# Side-chain changes in a nanobody against an archaeal prolyl isomerase

The target was a peptidyl-prolyl cis-trans isomerase from Candidatus Pacearchaeota, possibly one domain of the full protein. Its site mixed aromatic and aliphatic side chains with acids, amides and exposed backbone. A binder had to cover the greasy parts without leaving buried polar groups unpartnered.

All structures and effects on binding described here were computed, not measured.

Target sequence: MAETVKKNDFIEINFTGKIKDGKIFDTTVKEMAEKEKLESQHKFEPFRLCVGQEMIISGVDSSFIGKKANEEYNIEVSPEKGFGKRNPNMMKIVSLNYFKQQNIMPQPGMYFNINNVLARIASVSGGRVILDFNNPLSGKNLVYDIKIRKLIMDVKEKAEILTEYFLGLPEDKFKIELNEKNISVSMETEMNEKLKKVLKEKIKEILNFDVVFEIEKSKREEK

Starting nanobody: QVQLVESGGGLVQAGGSLRLSCAASGRYSIILIMGWFRQAPGKERDIVAAILFRSGSTYYADSVKGRFTISRDNAKNTVYLQMNSLKPEDTAVYYCNADTYNPRTGKFSQSWGQGTQVTVSS

Predicted structure:
Amino acid sequence: MAETVKKNDFIEINFTGKIKDGKIFDTTVKEMAEKEKLESQHKFEPFRLCVGQEMIISGVDSSFIGKKANEEYNIEVSPEKGFGKRNPNMMKIVSLNYFKQQNIMPQPGMYFNINNVLARIASVSGGRVILDFNNPLSGKNLVYDIKIRKLIMDVKEKAEILTEYFLGLPEDKFKIELNEKNISVSMETEMNEKLKKVLKEKIKEILNFDVVFEIEKSKREEK
Amino acid sequence: QVQLVESGGGLVQAGGSLRLSCAASGRYSIILIMGWFRQAPGKERDIVAAILFRSGSTYYADSVKGRFTISRDNAKNTVYLQMNSLKPEDTAVYYCNADTYNPRTGKFSQSWGQGTQVTVSS
């Protein structure tokens, strides 16, 4: 029997996520994004992740357990395992005059940053505007098409995945080097000490390596 | 989350102009809003201008309206602030800010740049 995926395994997947009976909202597949005219500010490519580390919504993350490499499958994800249930307490009513004073004509579907919180206009009626502070996908049943392309076994690659995720850095902003006892993470910029502590703890927990952080000095931007 | 790098600050005489830029880089994050805040010595960080990345809609603080223009280059994930008719009271550290969304996790977050000094001499 082929080995099955378990928690803390590292996998590479392709997926397409859509609202049930609706449009896609995310995909790793470039051809699907082009066909559905989905814009993205990042490349369409297979997604590498550590299973059980909440690097994707819980309904998808949990679905990997017991699957095999090259397995393709489809799942439906309830709001509770997706982007959450809608919270009616995150709906607010404001006067249309608020928007008119800003020289804005509010329309359903518009997004605004209000007091540093992102809100969507849900409706405009009777001199009132209903604002929705929920995640735009909250309350939605979702459908995912998933292919597990491979299990990732290389320790350096695993460290790269964790570093990318916990520090929020793309691969070209750090380097990973292995030595007998340590993983060395080299970066061009200082990172928050709390983020570095979390990464160090996760790498020890998941990979059983200690981490050393190093700063690479920019030759042209020095002093 | 994304990494934000500002540039374009410096020293300028009153009435002069500067153009700030801020490039965003990161993985799996969609930029929803970018903008500029500023902080003068001893004061709170205040919003200057913002732009919604998809629609291009803009916001300006009253103190800069008509003098500053925010713009974007979606292909480069970059925002610009053209600052004209600069006054000594515009002297501050200018910070780039981004509101982002991760479609894999459903999480919203904010990112801040390290800041760039703008000094307007009288």

Numbering runs sequentially along each chain rather than following an antibody scheme. Changes always refer to the binder.

At the start, the binder's CDR1 lay against target Gln41, Phe47 and Asn113, with its Arg27 pairing with target Glu45 and Glu164. CDR3 reached target Phe15, Asp26, Ile57 and Asn135. Each candidate was compared with the working design, the best up to that point.

## D99H

Binder Asp99, in CDR3, hydrogen-bonded to target Asn113. With histidine there, the binder was predicted to outperform the starting sequence, and it became the working design. His99 rested against Asn113 without the hydrogen bond, so a broader, largely neutral ring may have suited this spot better than a carboxylate.

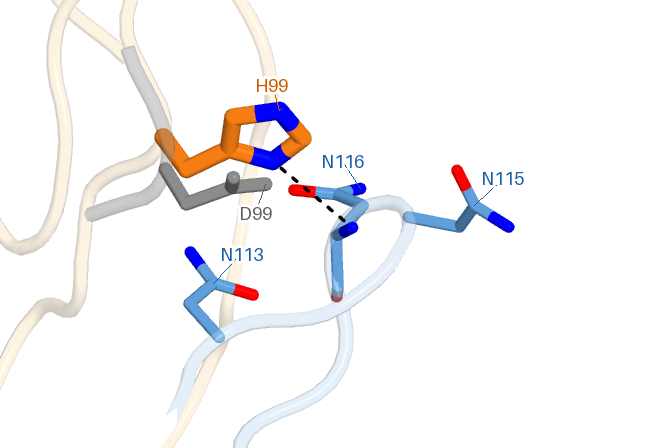
D99H near target Asn113, Asn115 and Asn116, with the old side chain gray, the new one orange and target residues blue. Only one of the repeated predictions is pictured each time, with dashes for its possible hydrogen bonds; the text goes by what most predictions agree on, which may be fewer bonds.

## Q110N

Binder Gln110, in CDR3, only grazed target Asn116. The candidate carrying Q110N matched the working design in predicted binding and was not kept. The shorter amide was just as peripheral, which probably explained the tie.

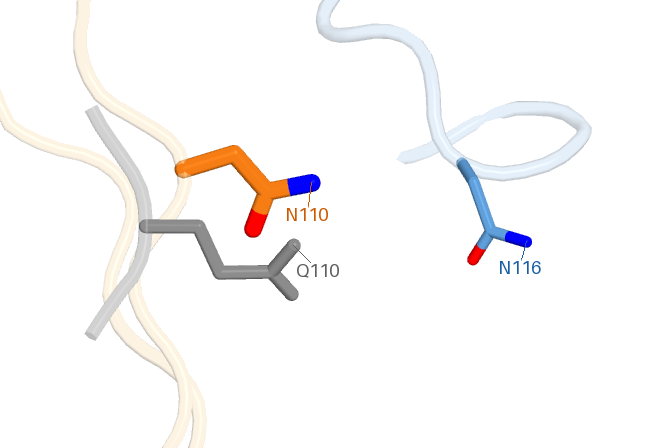
Q110N beside target Asn116.

## R104L

Binder Arg104, in CDR3, lay against target Phe15, Phe47 and Ile56, formed a salt bridge with Asp26, and bonded backbone to backbone with Ile57. R104L was expected to leave the binder far less able to bind, and was discarded. No reliable pose emerged. Leucine offered a greasy surface but presumably lacked the reach and charge to serve both the aromatic rings and the acid.

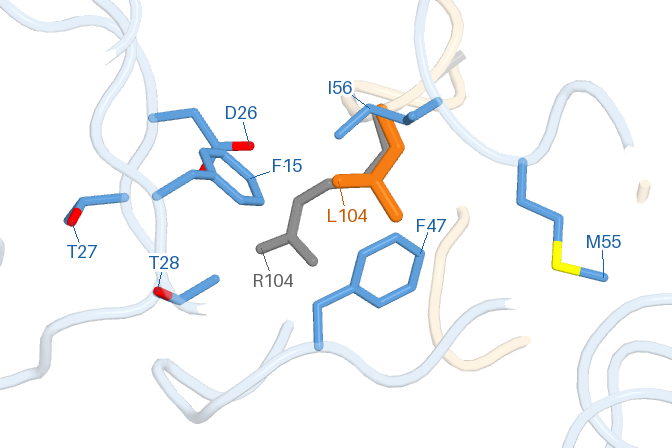
R104L among target Phe15, Asp26, Phe47 and Ile56.

## T58M + R104Y

Binder Thr58, in CDR2, brushed target Gln102 and Asn103, while Arg104 held its salt bridge amid the aromatics. Relative to the working design, the pair weakened the predicted interaction and was dropped.

Met58 found no stable partner. Tyr104 kept the contacts with target Phe15, Phe47, Ile56 and Ile57 but lost Asp26. The missing charge pair was a likely cost, although T58M could have contributed.

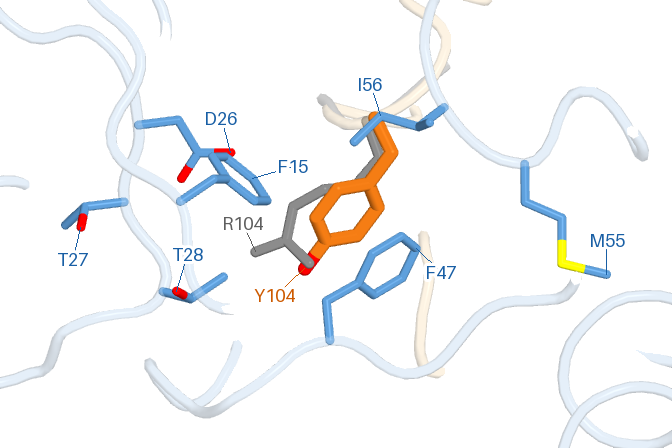
R104Y among target Phe15, Asp26, Phe47 and Ile56.

## Y28T + I33Y + H99Y + R104L

In CDR1, binder Tyr28 touched target Phe47. Binder Ile33 and His99 both met target Asn113, and Arg104 paired with target Asp26. This candidate was predicted to underperform the working design by a wide margin and was set aside. It had no dependable pose. R104L had done as much alone, so little could be learned about the other changes.

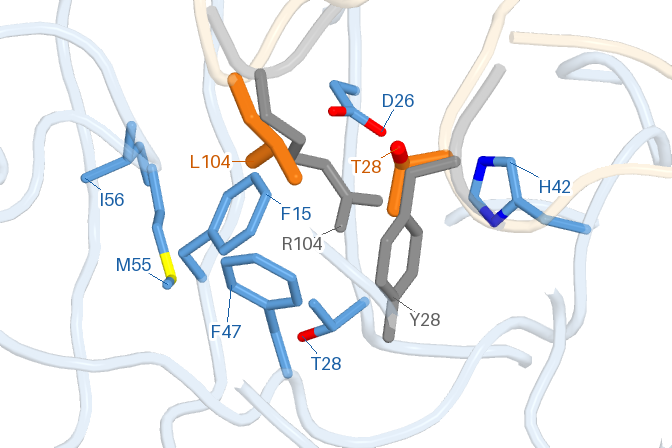
R104L and Y28T, with target Phe15, Asp26, His42 and Phe47.

## I33Y + Q110N

Binder Ile33 leaned on target Asn113, and Gln110 skimmed target Asn116. The candidate with both changes outperformed the working design in predicted binding and replaced it.

Tyr33 hydrogen-bonded to target Asn113 and lay against both it and Leu118, while Asn110 bonded to the target backbone at Asn116. Binder Asn77 and Tyr101 gained bonds to target Gln41 and Asn135, respectively. Since Q110N alone had been neutral, tyrosine probably drove the gain by covering a partly polar patch, though the changes may have cooperated.

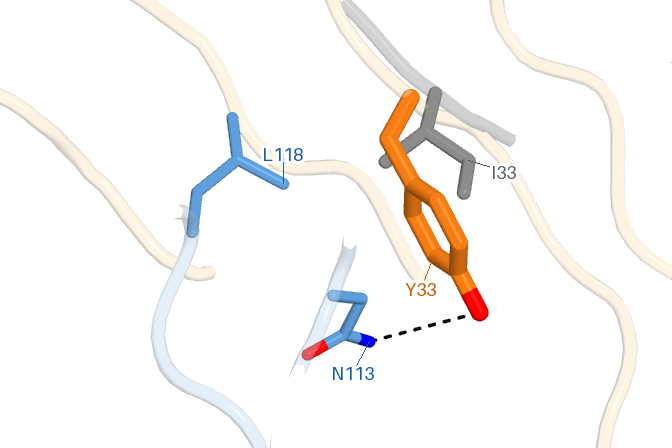
I33Y beside target Asn113 and Leu118.

## S29F

Binder Ser29, in CDR1, made glancing contact with target Gln41 and His42. S29F was expected to leave the binder less able to bind and was not adopted. Phe29 settled against Gln41 and made a backbone hydrogen bond to His42, while binder Gln1 lost target Leu195. These contacts did not clearly explain the decline.

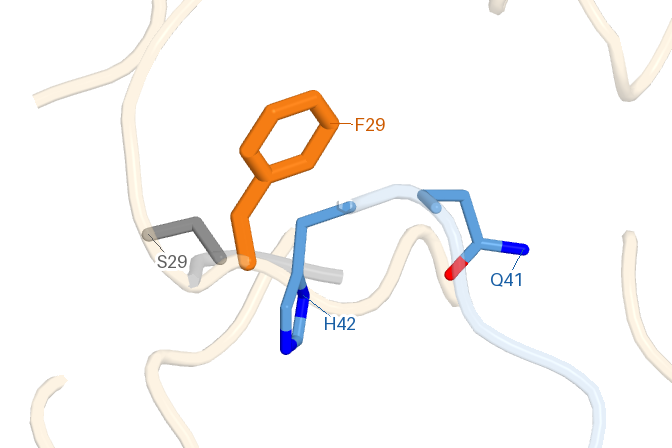
S29F beside target Gln41 and His42.

## F53M + P103Y

Binder Phe53, in CDR2, scarcely reached target Gln41, and Pro103, in CDR3, sat against target Asp26. Together the changes made the modelled interaction much weaker, and neither was kept.

Met53 had no lasting contact. Tyr103 still touched Asp26 and hydrogen-bonded to target His42, but binder Ile31 lost its hold on target Gln41, and binder Gln3 its bond to target Leu167. The larger ring may have displaced CDR1, or removing proline may have loosened CDR3; neither change was tested alone.

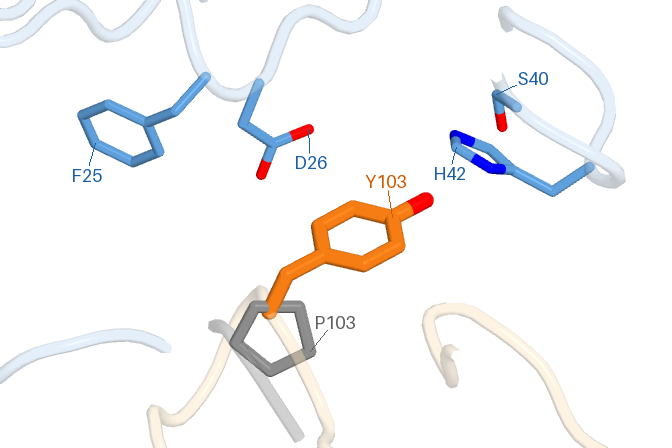
P103Y near target Phe25, Asp26, Ser40 and His42.

## Y33I + H99D

Binder Tyr33 met target Asn113 and Leu118, while His99 spanned those residues plus Asn116 and Val117. With both starting residues restored, the binder was predicted to underperform the working design, so the rings stayed.

Ile33 touched target residues Tyr111 to Asn113, and Asp99 regained its bond to Asn113. However, binder Tyr101 lost contact with target Asn135 and Pro136, and binder Asn110 lost its hydrogen bond. The rings may have helped seat neighboring CDR3 residues.

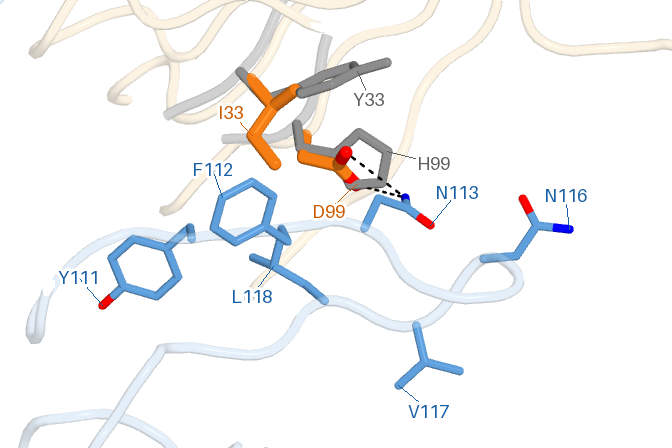
H99D and Y33I near target Tyr111, Asn113, Val117 and Leu118.

## Y33F + R104H

Binder Tyr33 hydrogen-bonded to target Asn113, and Arg104 formed its salt bridge with target Asp26. The doubly changed candidate fell short of the working design in predicted binding and was dropped.

Phe33 lost the hydrogen bond and the contact with target Leu118. His104 kept the aromatic contacts and hydrogen-bonded to Asp26, but made no salt bridge. Either loss could have mattered, though every replacement at 104 had lacked arginine's long reach and dependable charge.

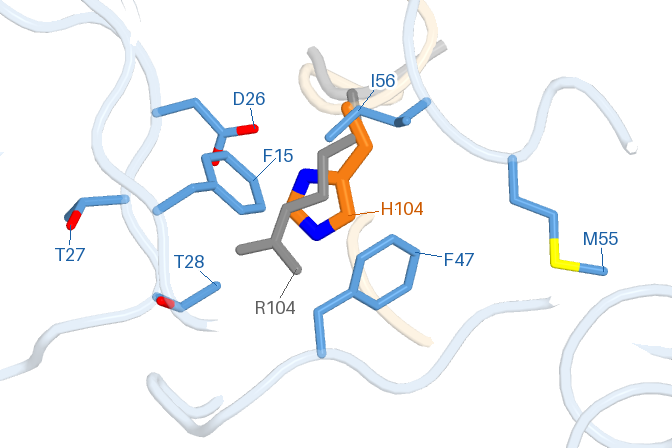
R104H among target Phe15, Asp26, Phe47 and Ile56.

## L52D + R54G + S55V + Y101F

In CDR2, binder Leu52 rested on target Tyr111, while Arg54 and Ser55 brushed target Gly109 and Met110, respectively. In CDR3, Tyr101 hydrogen-bonded to target Asn135 and touched Pro136. This candidate was expected to be better able to bind and became the working design.

Asp52 hydrogen-bonded to the target backbone at Tyr111 and touched Met110. Val55 covered target Gly109 and Met110, binder Ser57 also reached Met110, and Gly54 stayed marginal. Phe101 gave up the hydrogen bond but extended its contacts to target Phe83 and Leu137. A closer CDR2 fit and a fully nonpolar ring in a greasy recess were both plausible causes, and no single change could be credited.

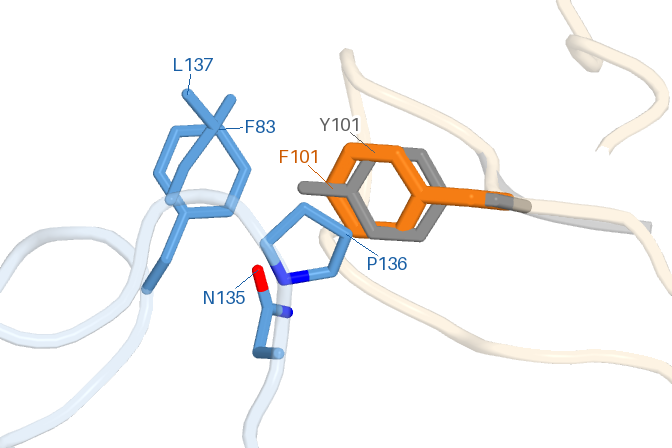
Y101F among target Phe83, Asn135, Pro136 and Leu137.

## Y33F + F53Y + G54W + G106M

Binder Tyr33 lay against target Asn113 and Leu118, now without its hydrogen bond. Binder Phe53 grazed target Gln41, and Gly54 grazed target Gly109 and Tyr111. In CDR3, the backbone of Gly106 bonded to target Asn135. The combined changes weakened the predicted interaction and were not retained.

Phe33 added target Phe112, Tyr53 just reached target Glu39, and Trp54 met target Tyr111 and Pro136. Met106 touched target Ile57 and Phe83 but lost the Asn135 bond, and binder Arg104 lost its backbone bond to Ile57. The added bulk seemed to have shifted CDR3.

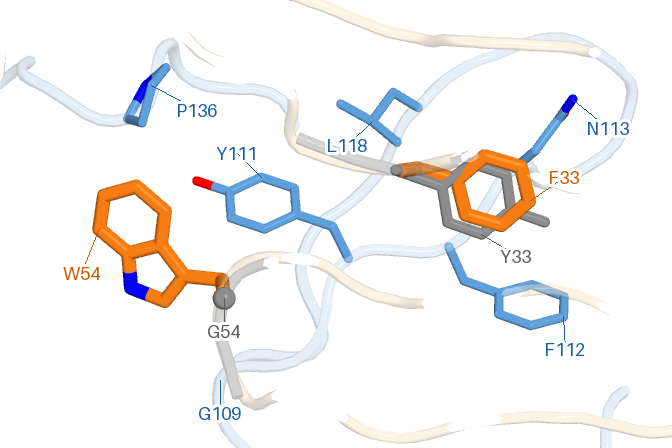
Y33F and G54W near target Tyr111, Asn113, Leu118 and Pro136, with the old binder overlaid on the new pose.

## K107R

Binder Lys107, in CDR3, lightly touched target Tyr165. With arginine, the binder was predicted to perform like the working design, which stayed unchanged. Arg107 formed a salt bridge with target Glu54 and a hydrogen bond to Tyr165. The cost of shedding water and ordering a flexible side chain may have offset these bonds.

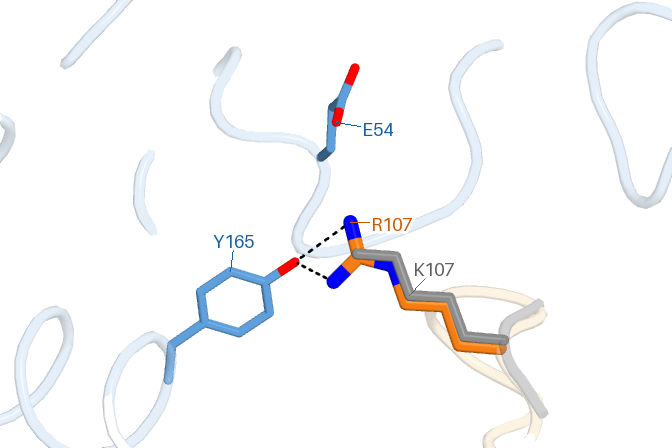
K107R beside target Glu54 and Tyr165.

## G106F

Binder Gly106 bonded through its backbone to target Asn135. The candidate carrying G106F fell far below the working design in predicted binding and was discarded.

Phe106 reached target Phe83, but the Asn135 bond disappeared, as it had with methionine. Binder Phe101 also lost target Pro136 and Leu137. A large side chain here probably kept the loop from lying close.

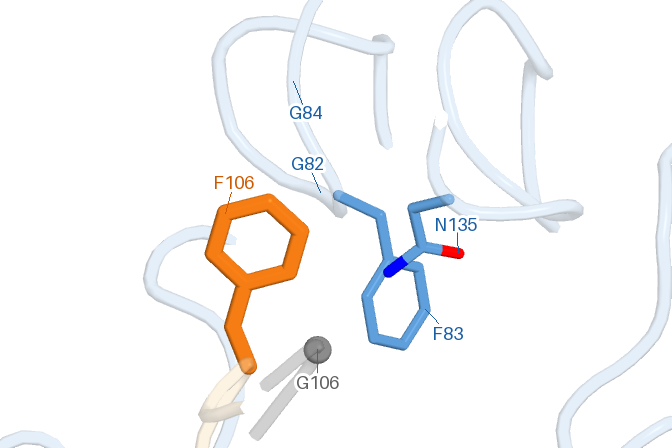
G106F near target Gly82, Phe83, Gly84 and Asn135.

## D52V + G54A

Binder Asp52 touched target Met110 and bonded to the backbone of Tyr111, with binder Gly54 at the fringe nearby. This candidate was expected to be much less able to bind and was not kept.

Val52 retained only nonpolar contact with Tyr111, Ala54 had no persistent partner, and binder Val55 lost target Gly109. Losing the hydrogen bond, or glycine's freedom in the turn, could have unseated CDR2.

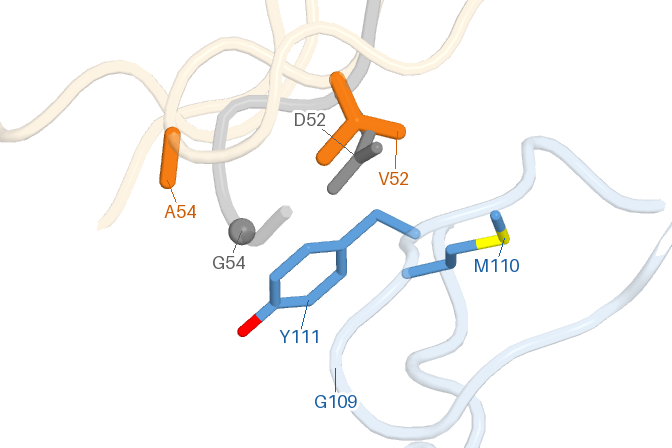
D52V and G54A beside target Gly109, Met110 and Tyr111.

## The overall best design

The best design carried I33Y + L52D + R54G + S55V + D99H + Y101F + Q110N. It was predicted to bind far better than the start, with a confidently modelled interface.

Final nanobody: QVQLVESGGGLVQAGGSLRLSCAASGRYSIILYMGWFRQAPGKERDIVAAIDFGVGSTYYADSVKGRFTISRDNAKNTVYLQMNSLKPEDTAVYYCNAHTFNPRTGKFSNSWGQGTQVTVSS

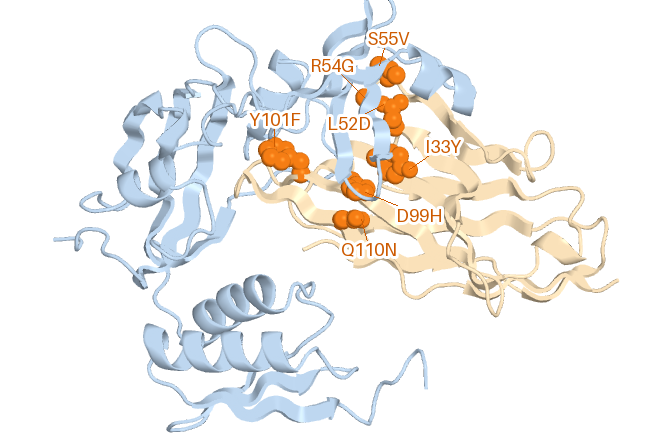
The final complex, with the target pale blue, the binder pale orange and side chains that differ from the start as orange spheres.

## What this target wants from a binder

The predictions most clearly favored two features of CDR3: arginine at 104, lying against target Phe15 and Phe47 while pairing with Asp26, and glycine at 106, bonding to target Asn135. They also favored rings at binder positions 33 and 99, tyrosine and histidine, over the target's Asn113 and Leu118 patch.

Supported only as a group were binder Asp52 for the target's Tyr111 backbone, a flexible Gly54, a small hydrophobic Val55 over target Met110, and Phe101 in the recess by target Phe83 and Leu137. Binder Arg27, Tyr28 and Ile31 held target Glu45 and Glu164, Phe47, and Gln41, respectively, though none was varied alone.

The predictions argued against replacing binder Arg104, adding bulk at 106 or placing phenylalanine at 29, and less directly against disturbing Asp52, Gly54 or Pro103. Extra peripheral contacts brought no reliable gain, and the models favored keeping the loops seated against the target's backbone.